Scientist: The starting design is a nanobody with this sequence: EVQLVESGGGLVQAGGSLRLSCVASGITLGNRRTAWYRQPPGNERDWVATIVQTLAVYADSVKGRFTVSRDNAKNTLYLQMNSLEPEDTATYYCWDFSRRIWGQGTLVTVSS

Its target is a maleylpyruvate isomerase family mycothiol-dependent enzyme from an unclassified Cryobacterium: MDFLTELHSLTGHFEADIRSTDLSKSTAALRWSGLDLVAHLGEVHRWAAEVVRTGHRAGRENVPQLDGDPTEWYSRSRGELLDLLDRTDPAKPVWTHQRSQRTARYWHRRQTHETLVHLWDLRSVTDASAAAPAEASPALWVDTVDELFEVFATKRAEQEGVSLPAPLRIIATDHRRTWTIHPDFSCEPVAVGRRGAAVTGTAGDLALFAWGRLAPASDRLRVDGDASVVDVFRRARIRP

Predicted complex (target, then binder):
Amino acid sequence: MDFLTELHSLTGHFEADIRSTDLSKSTAALRWSGLDLVAHLGEVHRWAAEVVRTGHRAGRENVPQLDGDPTEWYSRSRGELLDLLDRTDPAKPVWTHQRSQRTARYWHRRQTHETLVHLWDLRSVTDASAAAPAEASPALWVDTVDELFEVFATKRAEQEGVSLPAPLRIIATDHRRTWTIHPDFSCEPVAVGRRGAAVTGTAGDLALFAWGRLAPASDRLRVDGDASVVDVFRRARIRP
Amino acid sequence: EVQLVESGGGLVQAGGSLRLSCVASGITLGNRRTAWYRQPPGNERDWVATIVQTLAVYADSVKGRFTVSRDNAKNTLYLQMNSLEPEDTATYYCWDFSRRIWGQGTLVTVSS
């Protein structure tokens, strides 16, 4: 997977979509203003660039604030990130959320999925039923689910003191991937057992579900088994 | 310690007005991106208004009735609420995006 190439493409689509979006309307899932979404993604891009440039964790409060035209400001934020990542050795040691992957390459993946999920958020401003962005292949959407459980979910579940009442299986229809999520939010990339609940859908819809964007009641998903497991999963604060 | 403290909530009749304040300490609000949210009883928090630099944006349900502003000398964010409706009943929170902190909230009850 060439995450840097995906990042170039996805940030370009995000930038283009800003111009056709009423930023005074709210995103469907996060219920942020469109303006706050654009400001957030630009700030995250600049923050990631600062971490990669220095190699050290940076505070988000020092990132330049949105000023002037939101599209122009986002374009500068995008440019800063992409220019830096393009010229930085992917093996450069840098701080990351994941102790096992402390190189600049981590930020290619992290920023790709940050952008991809927020591309859906931006489109949801206009259409609350927006499809998963077709710009991402099923394989990229599978990695969006993988990243959540590899990097964030178990640590955040422990910090928040939350667990699932039973296992949750997540089953892709357009890719061979299946996930089994255990009560501690640890993840196996295979089907294990039949207890608890299962959620079935396309990789894109499963990623939106896993990231709290697509509700379990959506007709794009099939939910089997104990619905309380899915309800607990949806409410769990396991997402960055 | 960084704190946001909301005040100015209370009981008001439909059609009335109220001004909420959010006083910041430990951080300078300045021109920073700051927002008001509200949580109706039994519901999730909903976005109300955002101010950044001189730009202000509002949720459709409050456009024309609510105005966000700030007084940098007092390090205070304001929400002026006019033509209040029972549907505006909620706990109102200010939110600072950079420090990712909420205030304690202030309850607004609008009676019919």

How does the nanobody sit on it?

Colleague: Every structure and outcome here is computed, with nothing measured in an assay. Numbering is sequential along each chain, not by an antibody scheme.

Binder Arg33, in CDR1, forms salt bridges with the target's helical Asp36 and Glu43. Binder Thr50 and Phe97 also meet Asp36. CDR2 lies against target Leu35, Leu66 and Asp67, CDR3 reaches target Arg60 and Glu61, and the framework contacts target loops around Ser24 and Arg31.

Scientist: Does the R32N, T50D mutant bind more tightly or more loosely than the start?

Colleague: Far more loosely, by prediction, with no reliable placement on the target. Binder Arg32 in CDR1 only grazes the surface, but Thr50 in CDR2 hydrogen-bonds to target Asp36. An aspartate there probably repels Asp36, though neither substitution is tested alone.

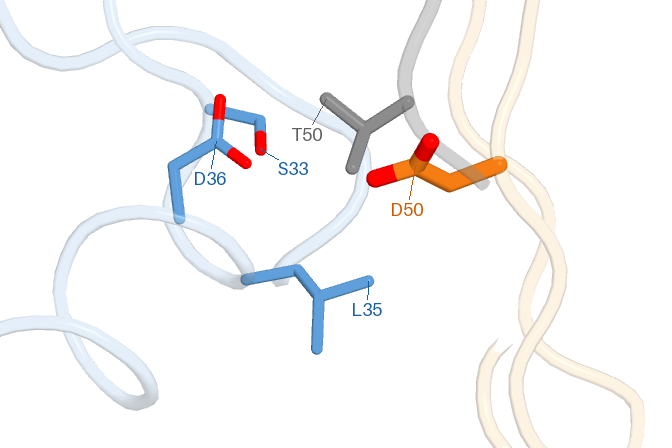
T50D is shown near target Ser33, Leu35 and Asp36, with the old side chain gray, the new one orange and target residues blue. Here and below, any dashes link polar atoms that lie close in one sampled model; the text follows the consensus of the predictions, so the two can differ.

Scientist: Say we put R32Y and R33I into CDR1. Gain, loss or no real change?

Colleague: A large predicted loss, with no convincing complex. Isoleucine cannot replace binder Arg33's salt bridges to target Asp36 and Glu43, which is a plausible cause.

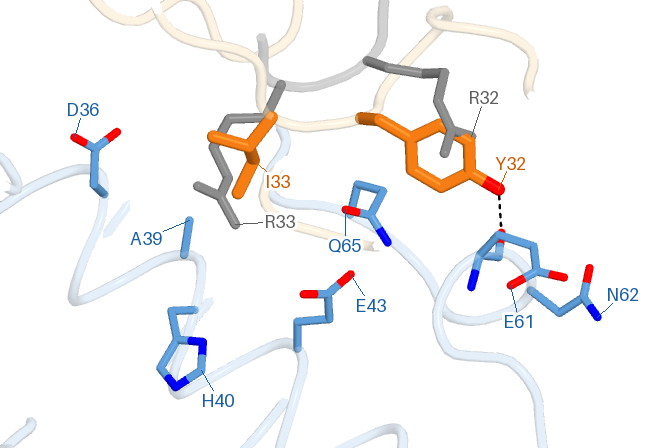
R33I and R32Y are shown with target residues including Asp36, Glu43, Glu61 and Gln65.

Scientist: Is the Y58D, F97L mutant stronger or weaker than the start?

Colleague: Weaker, as modelled. In CDR3, Phe97 rests on target Asp36, whereas leucine meets target His40. Binder position 58, in CDR2, skims target Ser24 either way. Binder Trp95 and Arg99 gain contacts with target Trp32 and Glu61, but losing an aromatic ring at either substituted position may outweigh them.

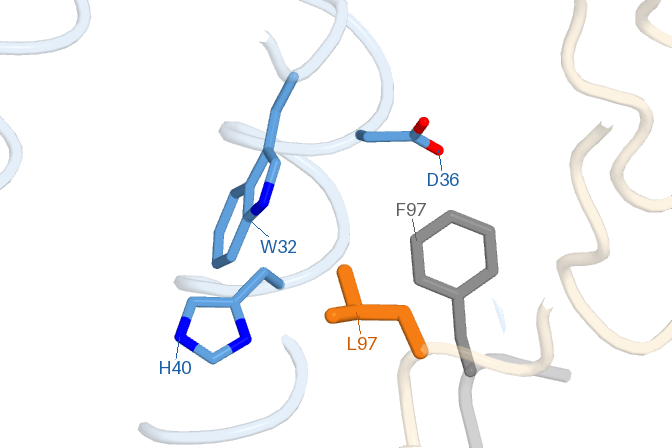
F97L is shown beside target Trp32, Asp36 and His40.

Scientist: Do R33S and F97Y make binding tighter or looser?

Colleague: Much looser in the prediction, and the binder's position is uncertain. Serine is too short and uncharged to keep Arg33's salt bridges. Tyrosine also adds a hydroxyl to the ring beside target Asp36, so the effects cannot be separated.

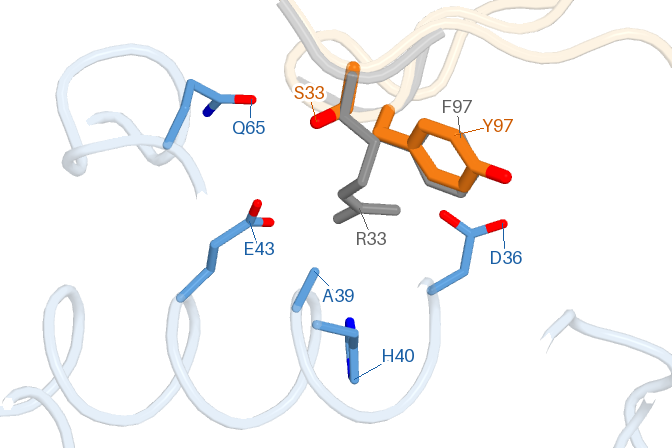
R33S and F97Y are laid onto the earlier design's pose, near target Asp36, His40 and Glu43.

Scientist: Suppose we make L55V and S98G. Gain or loss?

Colleague: A large computed loss, without a dependable binding mode. In the start, CDR2's Leu55 touches target Leu35 and CDR3's Ser98 touches target Glu61. Trimming both could weaken those contacts, and glycine may make CDR3 too flexible.

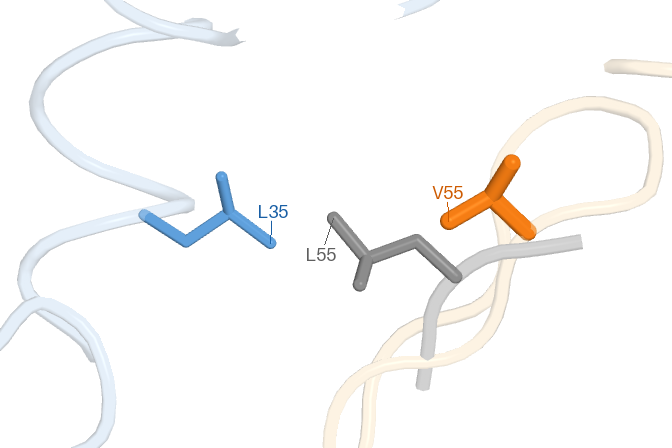
L55V is shown next to target Leu35.

Scientist: Is V52G with F97H stronger or weaker?

Colleague: Predicted to be far weaker. Val52 in CDR2 leans on target Leu66, while glycine holds no lasting contact. Binder His97 meets target Trp32 instead of Asp36. Binder Tyr37 also reaches Trp32, and Arg99 pairs with target Glu61, but these apparently cannot replace the lost packing.

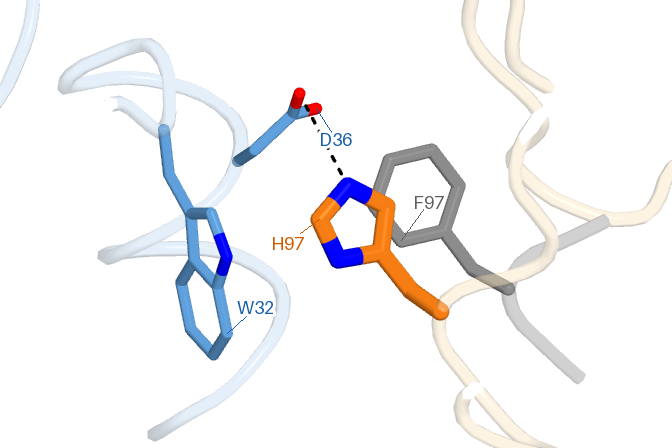
F97H is shown with target Trp32 and Asp36.

Scientist: Does the Q53N, L55V mutant hold on more tightly or more loosely?

Colleague: More tightly, by prediction, so it becomes the best design so far. In CDR2, Asn53 keeps glutamine's contact with target Asp67 and adds a hydrogen bond to the backbone of target Leu66. Binder Val55 meets Leu66 instead of Leu35, and framework Glu44 gains a salt bridge to target Arg31. The shorter side chains seem to suit this loop together. Since L55V is tolerated here, its earlier loss may reflect S98G or the absence of Asn53.

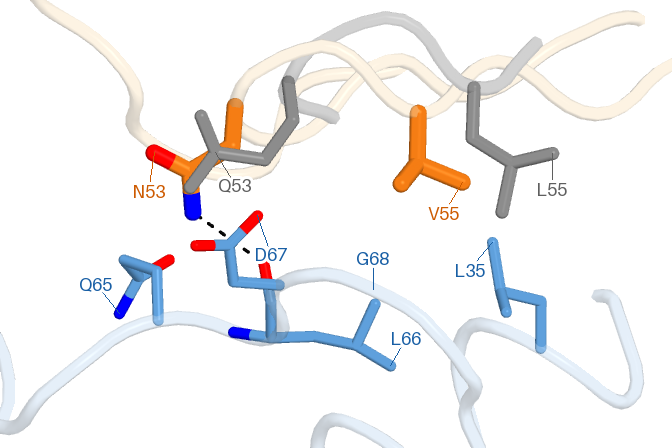
Q53N and L55V are shown with target Leu35 and Gln65 through Gly68.

Scientist: Say we add V57L and R100Y to that design. Gain or loss?

Colleague: A large expected loss. Val57 in CDR2 contacts target Ser24 and Leu35, and leucine keeps only Leu35. In CDR3, Tyr100 removes a positive charge near target Arg60 but only brushes the surface. Relieving that repulsion ought to help, so the contacts don't explain so large a drop.

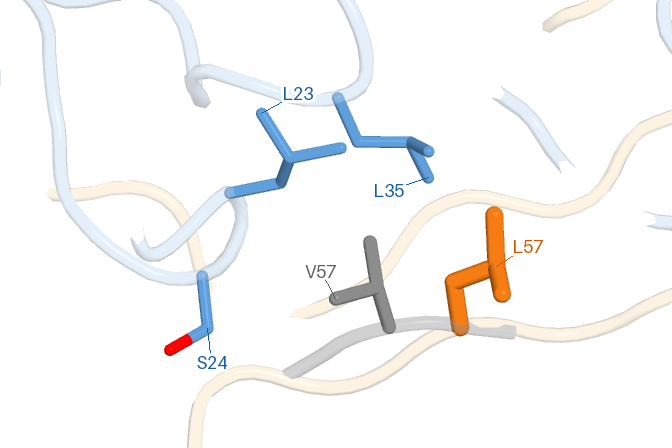
V57L is shown near target Leu23, Ser24 and Leu35.

Scientist: Is the N31G, S98L mutant stronger or weaker than the best design so far?

Colleague: Stronger, as computed, and both substitutions carry forward. Binder Leu98 lies against target Arg60 as well as Glu61, plausibly covering the nonpolar stems of those charged side chains. CDR1 position 31 grazes target Gln65 before and after. Framework Tyr37 gains a hydrogen bond to target Arg31's backbone, while Glu44 loses its salt bridge. Leucine offers the more visible explanation, but glycine may contribute.

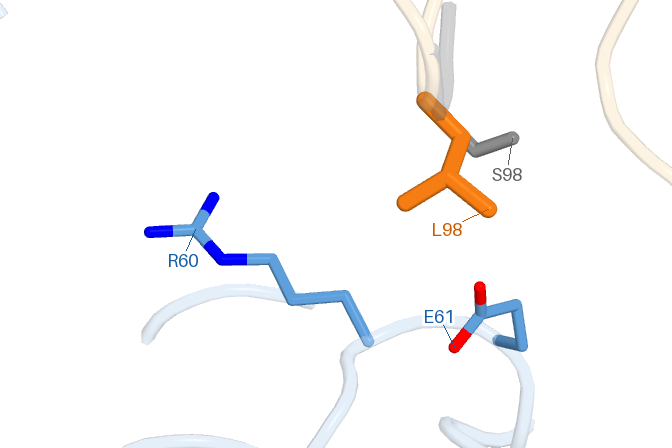
S98L is shown beside target Arg60 and Glu61.

Scientist: From there, do N53H and L98Y tighten or loosen binding?

Colleague: They are predicted to loosen it greatly, leaving no trustworthy arrangement. Binder Asn53 now hydrogen-bonds to the backbone of target Gln65 and Leu66. Histidine may not fit that geometry, and tyrosine may be too bulky for Leu98's place.

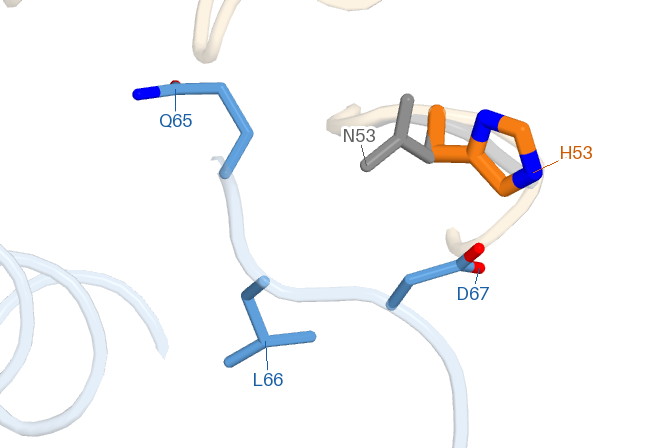
N53H is laid onto the earlier design's pose, beside target Gln65, Leu66 and Asp67.

Scientist: And with N53Y and L98M instead, gain or loss?

Colleague: A large modelled loss, and the binder sits differently. Its Tyr53 lies on target Gly68, Asp69 and Pro70 without asparagine's hydrogen bonds, while Met98 meets target Asp67 instead of Arg60 and Glu61. The new contacts seem a poor exchange for the old.

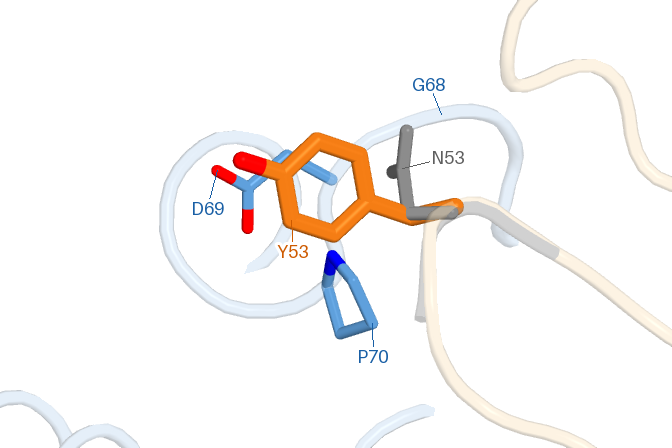
N53Y is shown near target Gly68, Asp69 and Pro70, with the old binder laid onto the new pose.

Scientist: Is the R33A, V57I, R100K mutant stronger or weaker?

Colleague: Far weaker by prediction, with no clear docking position. Binder Arg100 makes only glancing contacts, and isoleucine enlarges Val57 beside target Ser24 and Leu35. Alanine removes Arg33's salt bridges altogether, making it the likeliest cause.

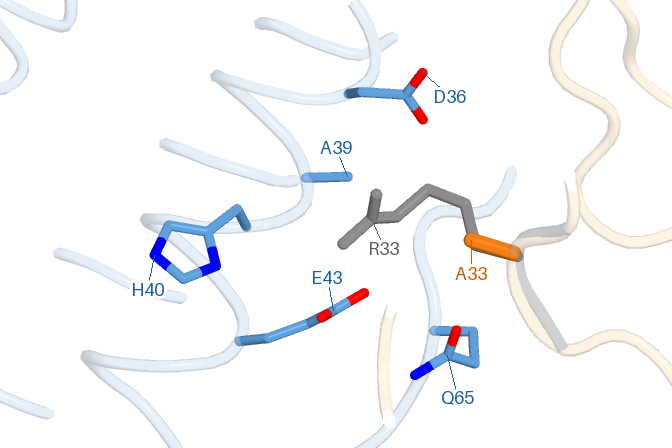
R33A is laid onto the earlier design's pose, near target Asp36, Ala39 and Glu43.

Scientist: Does R33T with Y58I bind more tightly or more loosely?

Colleague: Much more loosely, as computed, and again the placement is unsure. Binder Tyr58 hardly meets the target, so suspicion falls on threonine leaving target Asp36 and Glu43 without their positive partner.

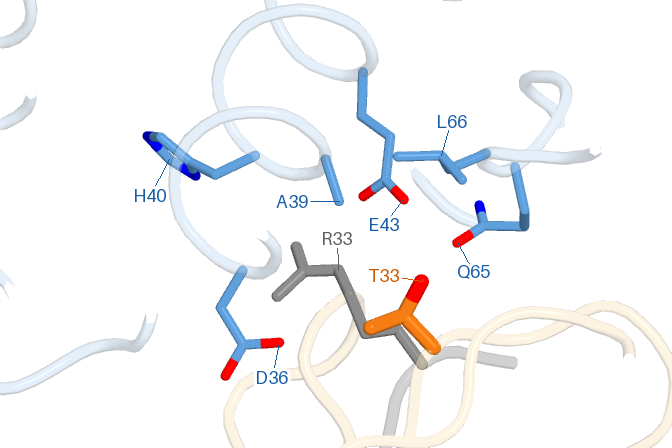
R33T is shown with target residues including Asp36, Glu43 and Gln65.

Scientist: Say we introduce R33K, Y58F and F97N. Gain, loss or no real change?

Colleague: A large predicted loss, with no well-defined complex. Lysine keeps the charge but lacks arginine's broad guanidinium group, which may be needed to bridge both acids. However, the binder also loses Phe97's ring against target Trp32 and Asp36, so lysine cannot be judged alone.

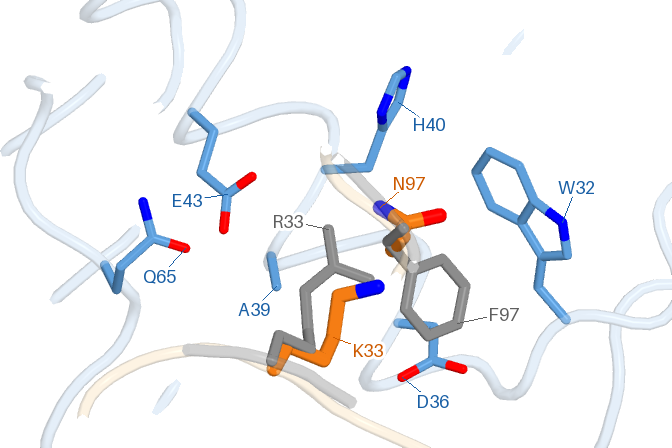
R33K and F97N are shown with target residues including Trp32, Asp36 and Glu43.

Scientist: Is the T54S, A56T, V57A mutant stronger or weaker than the best design so far?

Colleague: Stronger in the prediction, and all three CDR2 substitutions stay. Position 54 still skims target Asp67, and 56 still has no stable contact. Ala57 keeps target Leu35 but gives up Ser24, while binder Val55 gains target Asp67 and Gly68. The changes may together let CDR2 settle closer to that loop.

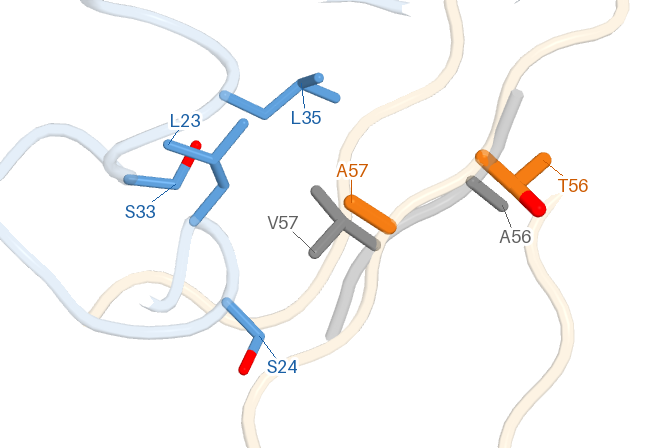
V57A and A56T are shown near target Leu23, Ser24, Ser33 and Leu35.

Scientist: Which design is best overall?

Colleague: That one, carrying N31G, Q53N, T54S, L55V, A56T, V57A and S98L. It is predicted to bind far better than the start, with a confidently modelled interface. Its sequence is: EVQLVESGGGLVQAGGSLRLSCVASGITLGGRRTAWYRQPPGNERDWVATIVNSVTAYADSVKGRFTVSRDNAKNTLYLQMNSLEPEDTATYYCWDFLRRIWGQGTLVTVSS

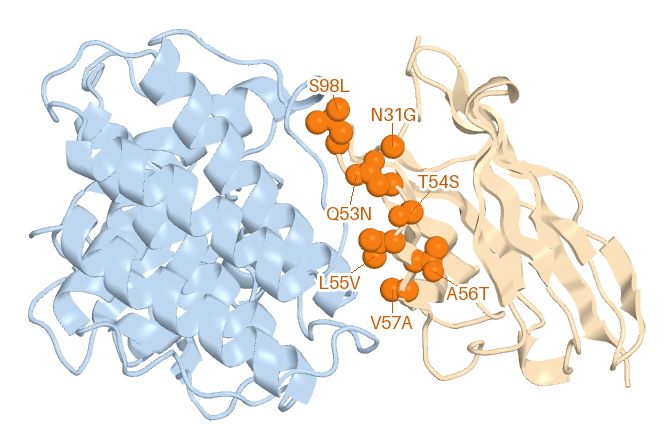
The whole final complex is shown with the target pale blue, the binder pale orange and side chains that differ from the start as orange spheres.

Scientist: So what does this target want from a binder?

Colleague: The predictions favor Arg33 facing target Asp36 and Glu43, with a neutral hydrogen-bonding Thr50 and an aromatic Phe97 also against Asp36. In CDR2 they favor compact side chains: Asn53 to bond with the target backbone, Val52 and Val55 to cover target Leu66, and Ala57 beside target Leu35. Binder Leu98 suits target Arg60 and Glu61, while framework acids pair with target Arg31 and Lys25.

They disfavor replacing Arg33 or Phe97, an acid at 50, glycine at 52 or 98, rings at 53, and larger side chains at 57. Every mutant combines substitutions, so each of these preferences remains an inference.